# Changing a nanobody against a pyridoxamine 5'-phosphate oxidase domain protein

The target was the pyridoxamine 5'-phosphate oxidase N-terminal domain-containing protein from Alphaproteobacteria.

Target sequence: MSKRDPFRPVDAEARALARDLIDHATYAALAVIEQGHPSVSRIAFATDPGGAPLSLISDLSSHTTALEAQPDCALLVGEPSDRGDPLTHPRLTLQATACFIPRDSAEHPALRAHYLKQRPKAKLYIDFGDFRLVRFDVRLALLNGGFGRAYKLTAADLTMAP

Starting nanobody, numbered sequentially along the chain: EVQVVESGGGLVQPGGSLRLSCAASGFTVPISRQYVGWYRQAPGNQHERVAIILPSGGTEYPDSVKGRFTISRDNAKNTGYLQMNSLKSEDTAVYYCATLVLQEDGLIRPYWGQGTQVTVSS

Every structure and binding outcome described here came from computational prediction, and none was measured.

## L102->I

We began in the nanobody's CDR3 loop with L102->I, where the leucine rested against target L60. This mutant scored below the starting design, which remained the parent, meaning the best design so far.

The mutant could not be placed reliably on the target, so its contacts were unknown. Isoleucine matches leucine in size but branches closer to the backbone, which suggested that shape mattered here.

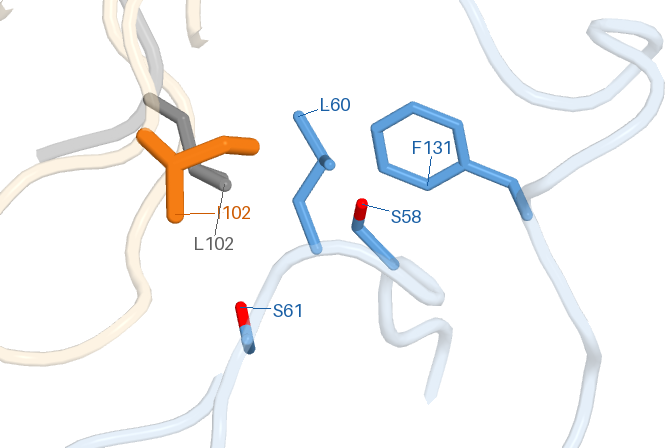
L102->I beside target S58, L60, S61 and F131, with the old side chain in gray, the new one in orange and target residues in blue. Only one of the repeated predictions is pictured each time, with dashes for its possible hydrogen bonds; a bond that most other predictions lack is treated as absent in the text.

## I108->L

The reverse swap, I108->L, changed a CDR3 residue that lay against target Y125 and F131. Predicted binding was essentially unchanged, and the parent stayed.

Leucine kept both aromatic partners and also reached target F128. Apparently either medium-sized hydrophobic side chain could serve, and the extra contact brought no clear benefit.

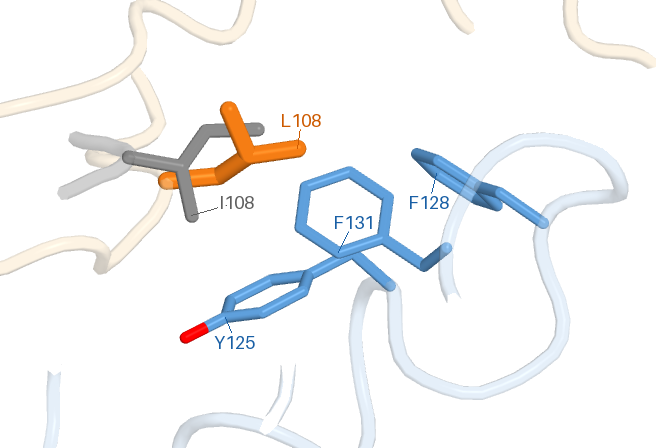
I108->L with target Y125, F128 and F131.

## L100->Y

Also in CDR3, L100->Y replaced a leucine that touched target L124 and F128. The modelled interface deteriorated, and the change was dropped.

Tyrosine met the same partners, but the nanobody's framework residue Y39 no longer nestled against target L124. The larger, more polar side chain may have disturbed the fit around that leucine.

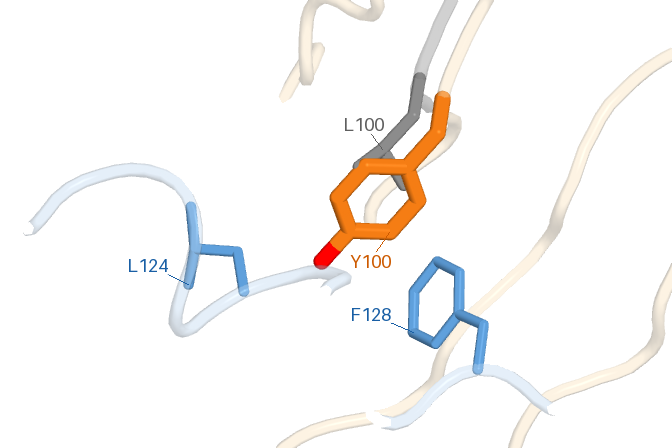
L100->Y with target L124 and F128.

## Y35->M

Y35->M took us to CDR1. The tyrosine hydrogen-bonded to target S58 and D130 and sat against L60, F128, D130 and F131. Predicted binding was greatly reduced, so the parent kept Y35.

No dependable pose emerged. Methionine is hydrophobic but has neither a flat ring nor a hydroxyl, so it probably could not reproduce tyrosine's mix of packing and hydrogen bonding.

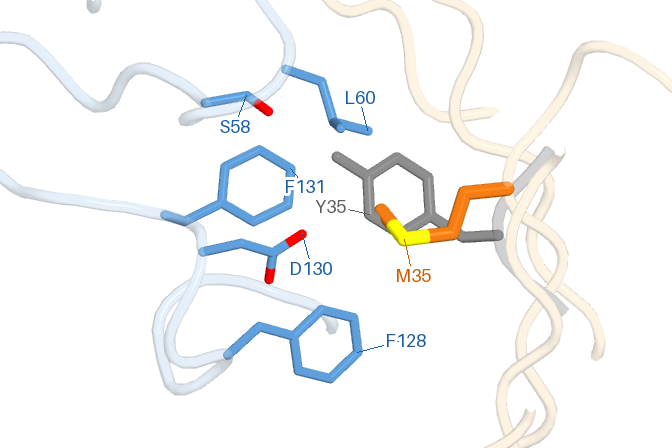
Y35->M among target S58, L60, F128, D130 and F131.

## Y35->N

Y35->N put a small polar amide in place of the same tyrosine, with its bonds to target S58 and D130. The mutant scored far below the parent and was set aside.

Its placement was also uncertain. Asparagine can form hydrogen bonds, but it likely lacked the reach and the hydrophobic surface of the ring.

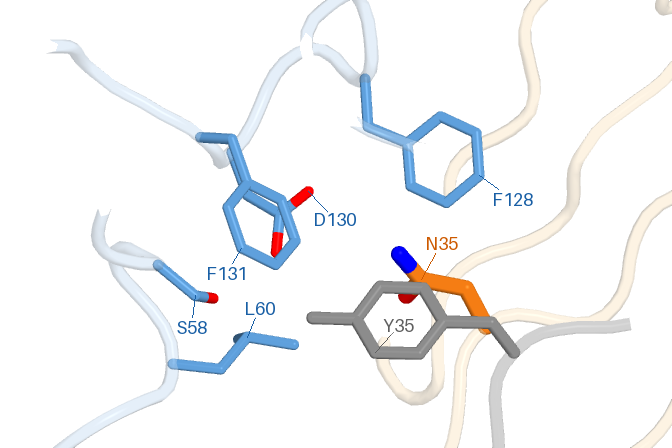
Y35->N, laid onto the parent's pose, with target S58, L60, F128, D130 and F131.

## P110->A

Near the end of CDR3, P110->A replaced a proline that leaned on target L124. Predicted binding was improved, and this mutant became the parent.

Alanine only grazed L124, while nanobody Y35 lost its hydrogen bond to target S58 and its contact with F131. The contacts therefore did not explain the gain. Perhaps removing proline's backbone constraint let the loop settle more comfortably.

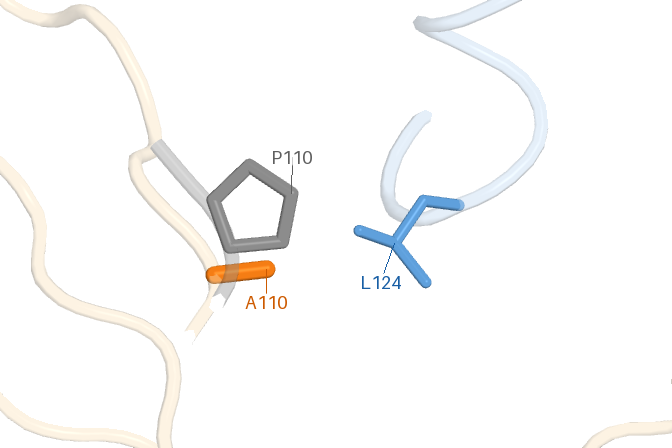
P110->A beside target L124.

## Y35->E

In the new parent, Y35 touched target F128 and D130 and hydrogen-bonded to the latter. The change Y35->E was predicted to be very harmful and was not kept.

There was no trustworthy pose to inspect. Glutamate removed the ring, as the earlier replacements had, and its negative charge may also have been repelled by target D130.

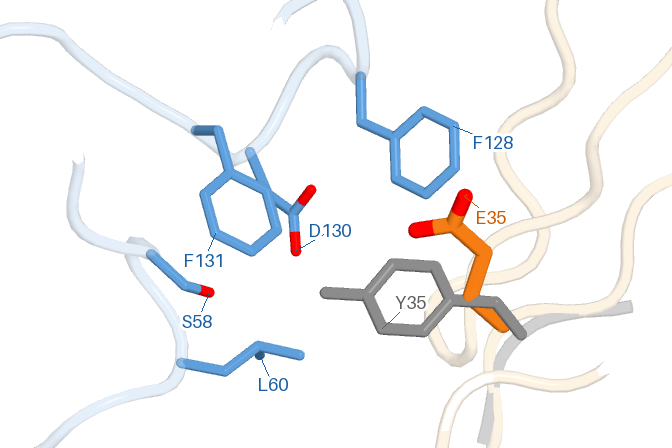
Y35->E, superimposed on the parent's pose, with target S58, L60, F128, D130 and F131.

## P55->M

Over in CDR2, P55->M altered a proline in contact with target L60. The modelled interface deteriorated sharply, so proline stayed.

Methionine still touched L60, and nanobody Y35 regained target F131. However, nanobody L102 lost target L60, and nanobody Y39 lost target L124. The longer side chain may have competed for space at L60, or CDR2 may have needed proline's rigidity.

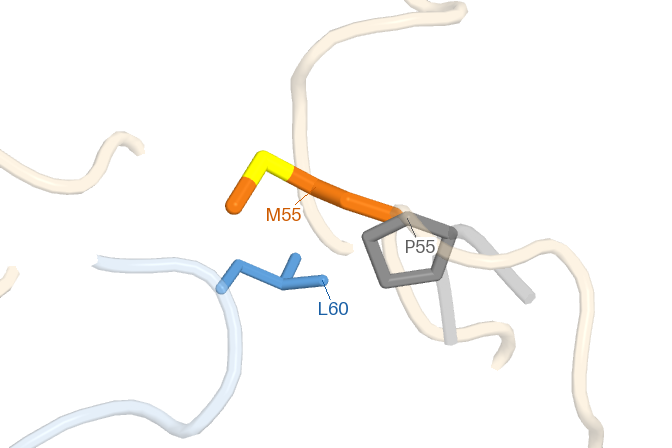
P55->M next to target L60.

## Y35->L and L54->K

This mutant combined Y35->L in CDR1 with L54->K in CDR2. Both original residues touched target F128, and Y35 also bonded to target D130. Together the changes scored far below the parent, and neither was carried forward.

The prediction gave no reliable binding arrangement. Losing the ring or bringing a charge near F128 could each have hurt, and this mutant alone could not separate them.

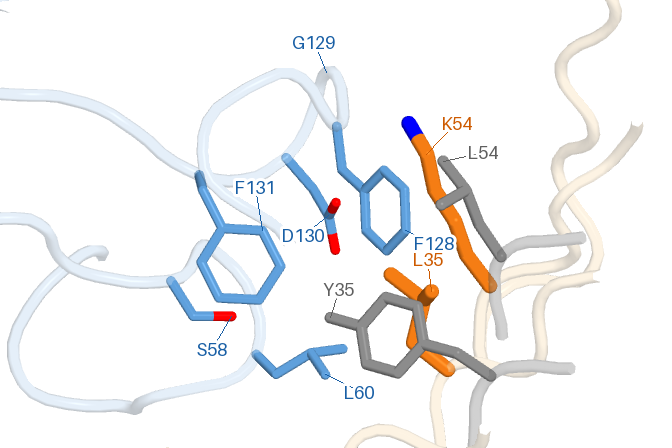
Y35->L and L54->K with target S58, L60, F128, G129, D130 and F131.

## L54->V

L54->V shortened the CDR2 leucine that lay against target F128. Predicted binding was reduced, and the parent stood.

Valine lost F128 and merely brushed target D130. Although still hydrophobic, it was probably too short to reach the aromatic ring.

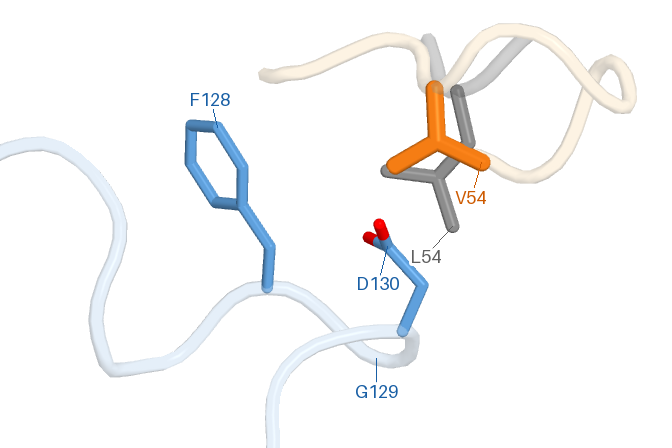
L54->V near target F128, G129 and D130.

## Y35->L

What about Y35->L alone, replacing the tyrosine that met target F128 and D130? It scored far below the parent and was discarded.

Again the pose was unresolved. This change was enough for a large loss without L54->K, whose own effect remained unknown. Hydrophobic, polar and acidic replacements had all fared badly, suggesting a need for tyrosine's ring, its hydroxyl or both.

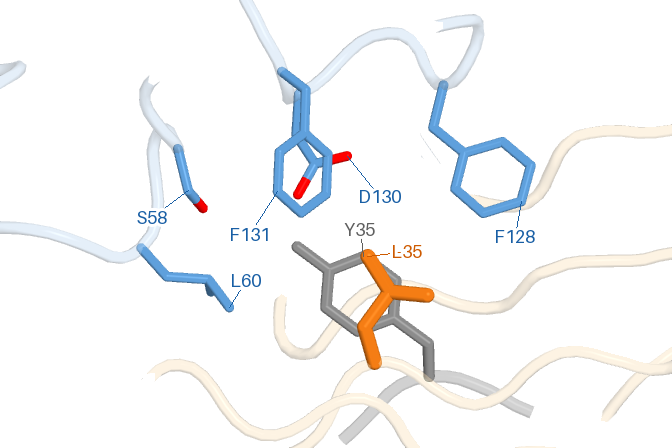
Y35->L among target S58, L60, F128, D130 and F131.

## Q34->L and G106->D

Next, Q34->L in CDR1 came with G106->D in CDR3. Q34 had no consistent target partner, and G106 only skimmed target S61 and F131. Predicted binding was greatly improved, and both changes passed into the new parent.

L34 likewise made no lasting contact. D106, however, fitted against target I57 and S58 and hydrogen-bonded to the S58 backbone and to S61 and H63. Elsewhere, nanobody L102 gained target F131, while nanobody L107 lost target Y27.

A carboxylate can accept several hydrogen bonds at once, so aspartate plausibly anchored the loop in a polar site that glycine had left empty. That made it the likelier contributor, although neither change was tested alone.

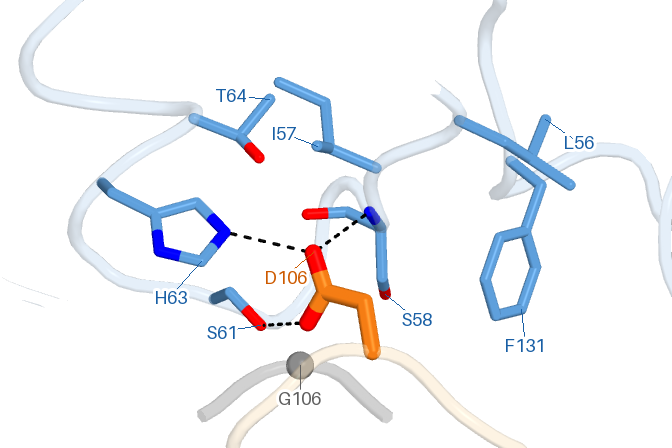
G106->D with surrounding target residues, including I57, S58, S61 and H63.

## I108->Q

I108->Q placed an amide where the CDR3 isoleucine met target Y125 and F131. The modelled interface deteriorated severely, and isoleucine was retained.

Glutamine found no stable partner, and the nanobody shifted on the target. Its Y35 and L54 picked up target F131 and F128, respectively, but its D105 lost target R42, and its D106 lost target I57 and the bond to the S58 backbone. A hydrophobic residue at 108 probably helped hold the rest of the loop in position.

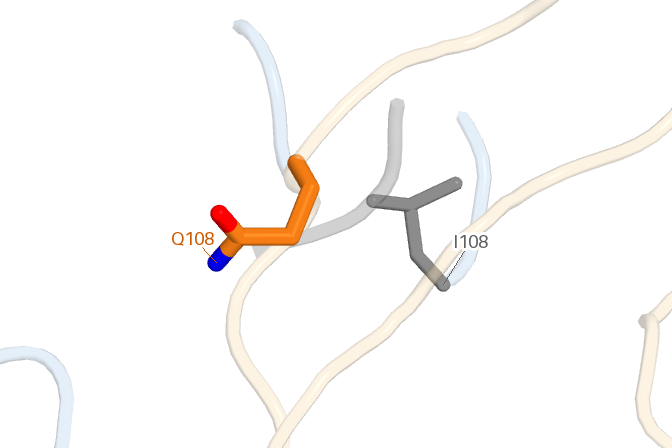
I108->Q, with the parent laid onto the new pose and no target residue near enough to draw.

## D105->G and L107->P

D105->G and L107->P changed the CDR3 residues on either side of D106. In the parent, D105 lay against target R42, and L107 made only glancing contact with target Y125. The pair was predicted to be harmful and was not adopted.

G105 formed a backbone-to-backbone hydrogen bond with R42, while P107 had no persistent contact. Nanobody L100 gained target L124, but nanobody L102 lost target F131, and D106 lost target I57 and its bond to the S58 backbone. Glycine and proline both alter a backbone's options, so the pair may have reshaped the loop around D106.

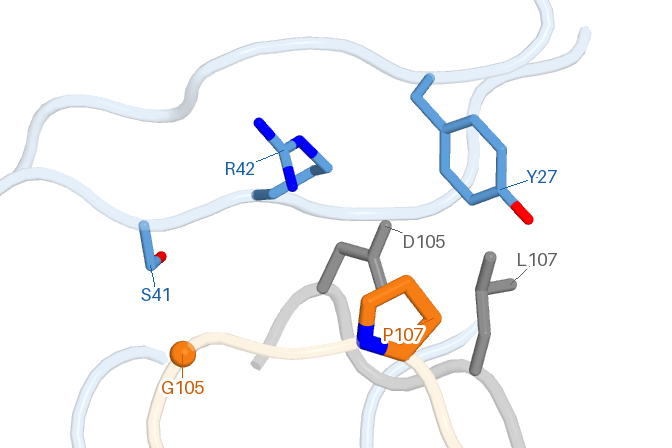
D105->G and L107->P near target Y27, S41 and R42, with the parent laid onto the new pose.

## I108->W

With I108->W, a large aromatic side chain replaced the isoleucine beside target Y125 and F131. Predicted binding was strongly reduced, leaving the parent in place.

Tryptophan left Y125 and touched target S58, L60 and F131, exactly the partners that nanobody L102 now lost. Nanobody Y35 regained target F131 and its bond to S58, and nanobody Y39 bonded to the target L124 backbone, but these gains did not compensate. The bulky ring seemed to have displaced L102.

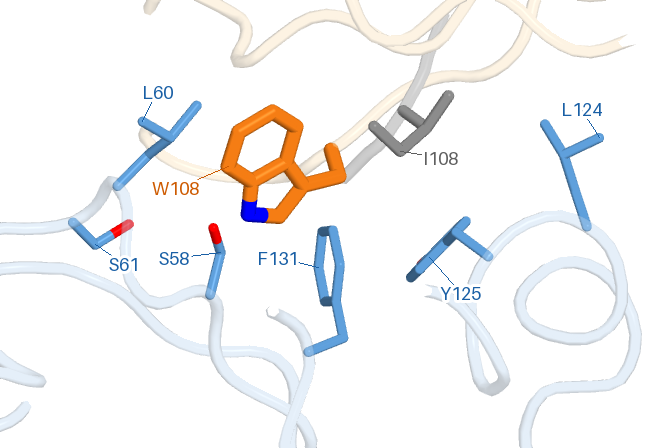
I108->W with target S58, L60, S61, L124, Y125 and F131.

## D105->G

On its own, D105->G removed the CDR3 side chain that rested against target R42. The mutant scored above the parent and replaced it.

Glycine again bonded through its backbone to the backbone of R42, and nanobody L100 gained target L124. This time D106 kept its contacts. Aspartate beside arginine had looked a natural match, and they formed a salt bridge in the starting design, but glycine's flexibility probably allowed a better backbone fit. The comparison also pointed to L107->P as the damaging member of the earlier pair.

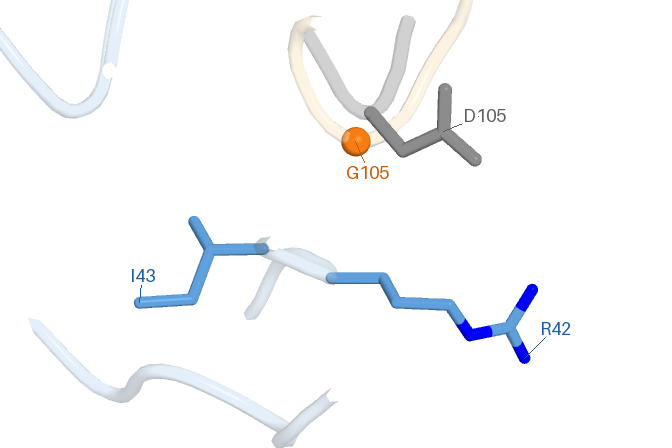
D105->G beside target R42 and I43.

## Q34->L, D105->G, G106->D and P110->A together

That last mutant was the best design overall. It carried these four changes, scored far above the start and had a confidently predicted interface.

Final sequence: EVQVVESGGGLVQPGGSLRLSCAASGFTVPISRLYVGWYRQAPGNQHERVAIILPSGGTEYPDSVKGRFTISRDNAKNTGYLQMNSLKSEDTAVYYCATLVLQEGDLIRAYWGQGTQVTVSS

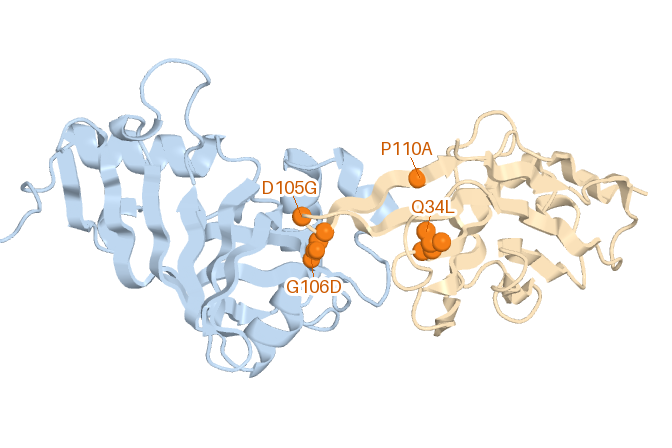
The whole final complex, with the target in pale blue, the nanobody in pale orange and the side chains that differ from the start as orange spheres.

So what did this target want from a binder? The predictions favored well-fitted cover for its hydrophobic residues L60, L124, Y125, F128 and F131. On the nanobody, that meant tyrosine at 35, touching target F128 and bonding to D130, along with leucine at 54, 100 and 102, proline at 55, and isoleucine or leucine at 108. Nanobody Y39 contacted target L124, nanobody R49 and I52 met target F128, and nanobody E60 bonded to the target G129 backbone, though these positions were never varied.

In CDR3, the predictions also favored aspartate at 106, facing target S58, S61 and H63, with the caveat that it arrived together with Q34->L. They preferred glycine at 105, for a backbone bond to target R42, and alanine over proline at 110.

They argued against nonaromatic replacements at nanobody position 35, a polar or very bulky residue at 108, larger side chains at 55 and 100, and proline at 107 alongside G105. Even the conservative changes L54->V and L102->I reduced predicted binding, so side-chain length and shape appeared to matter along with hydrophobicity.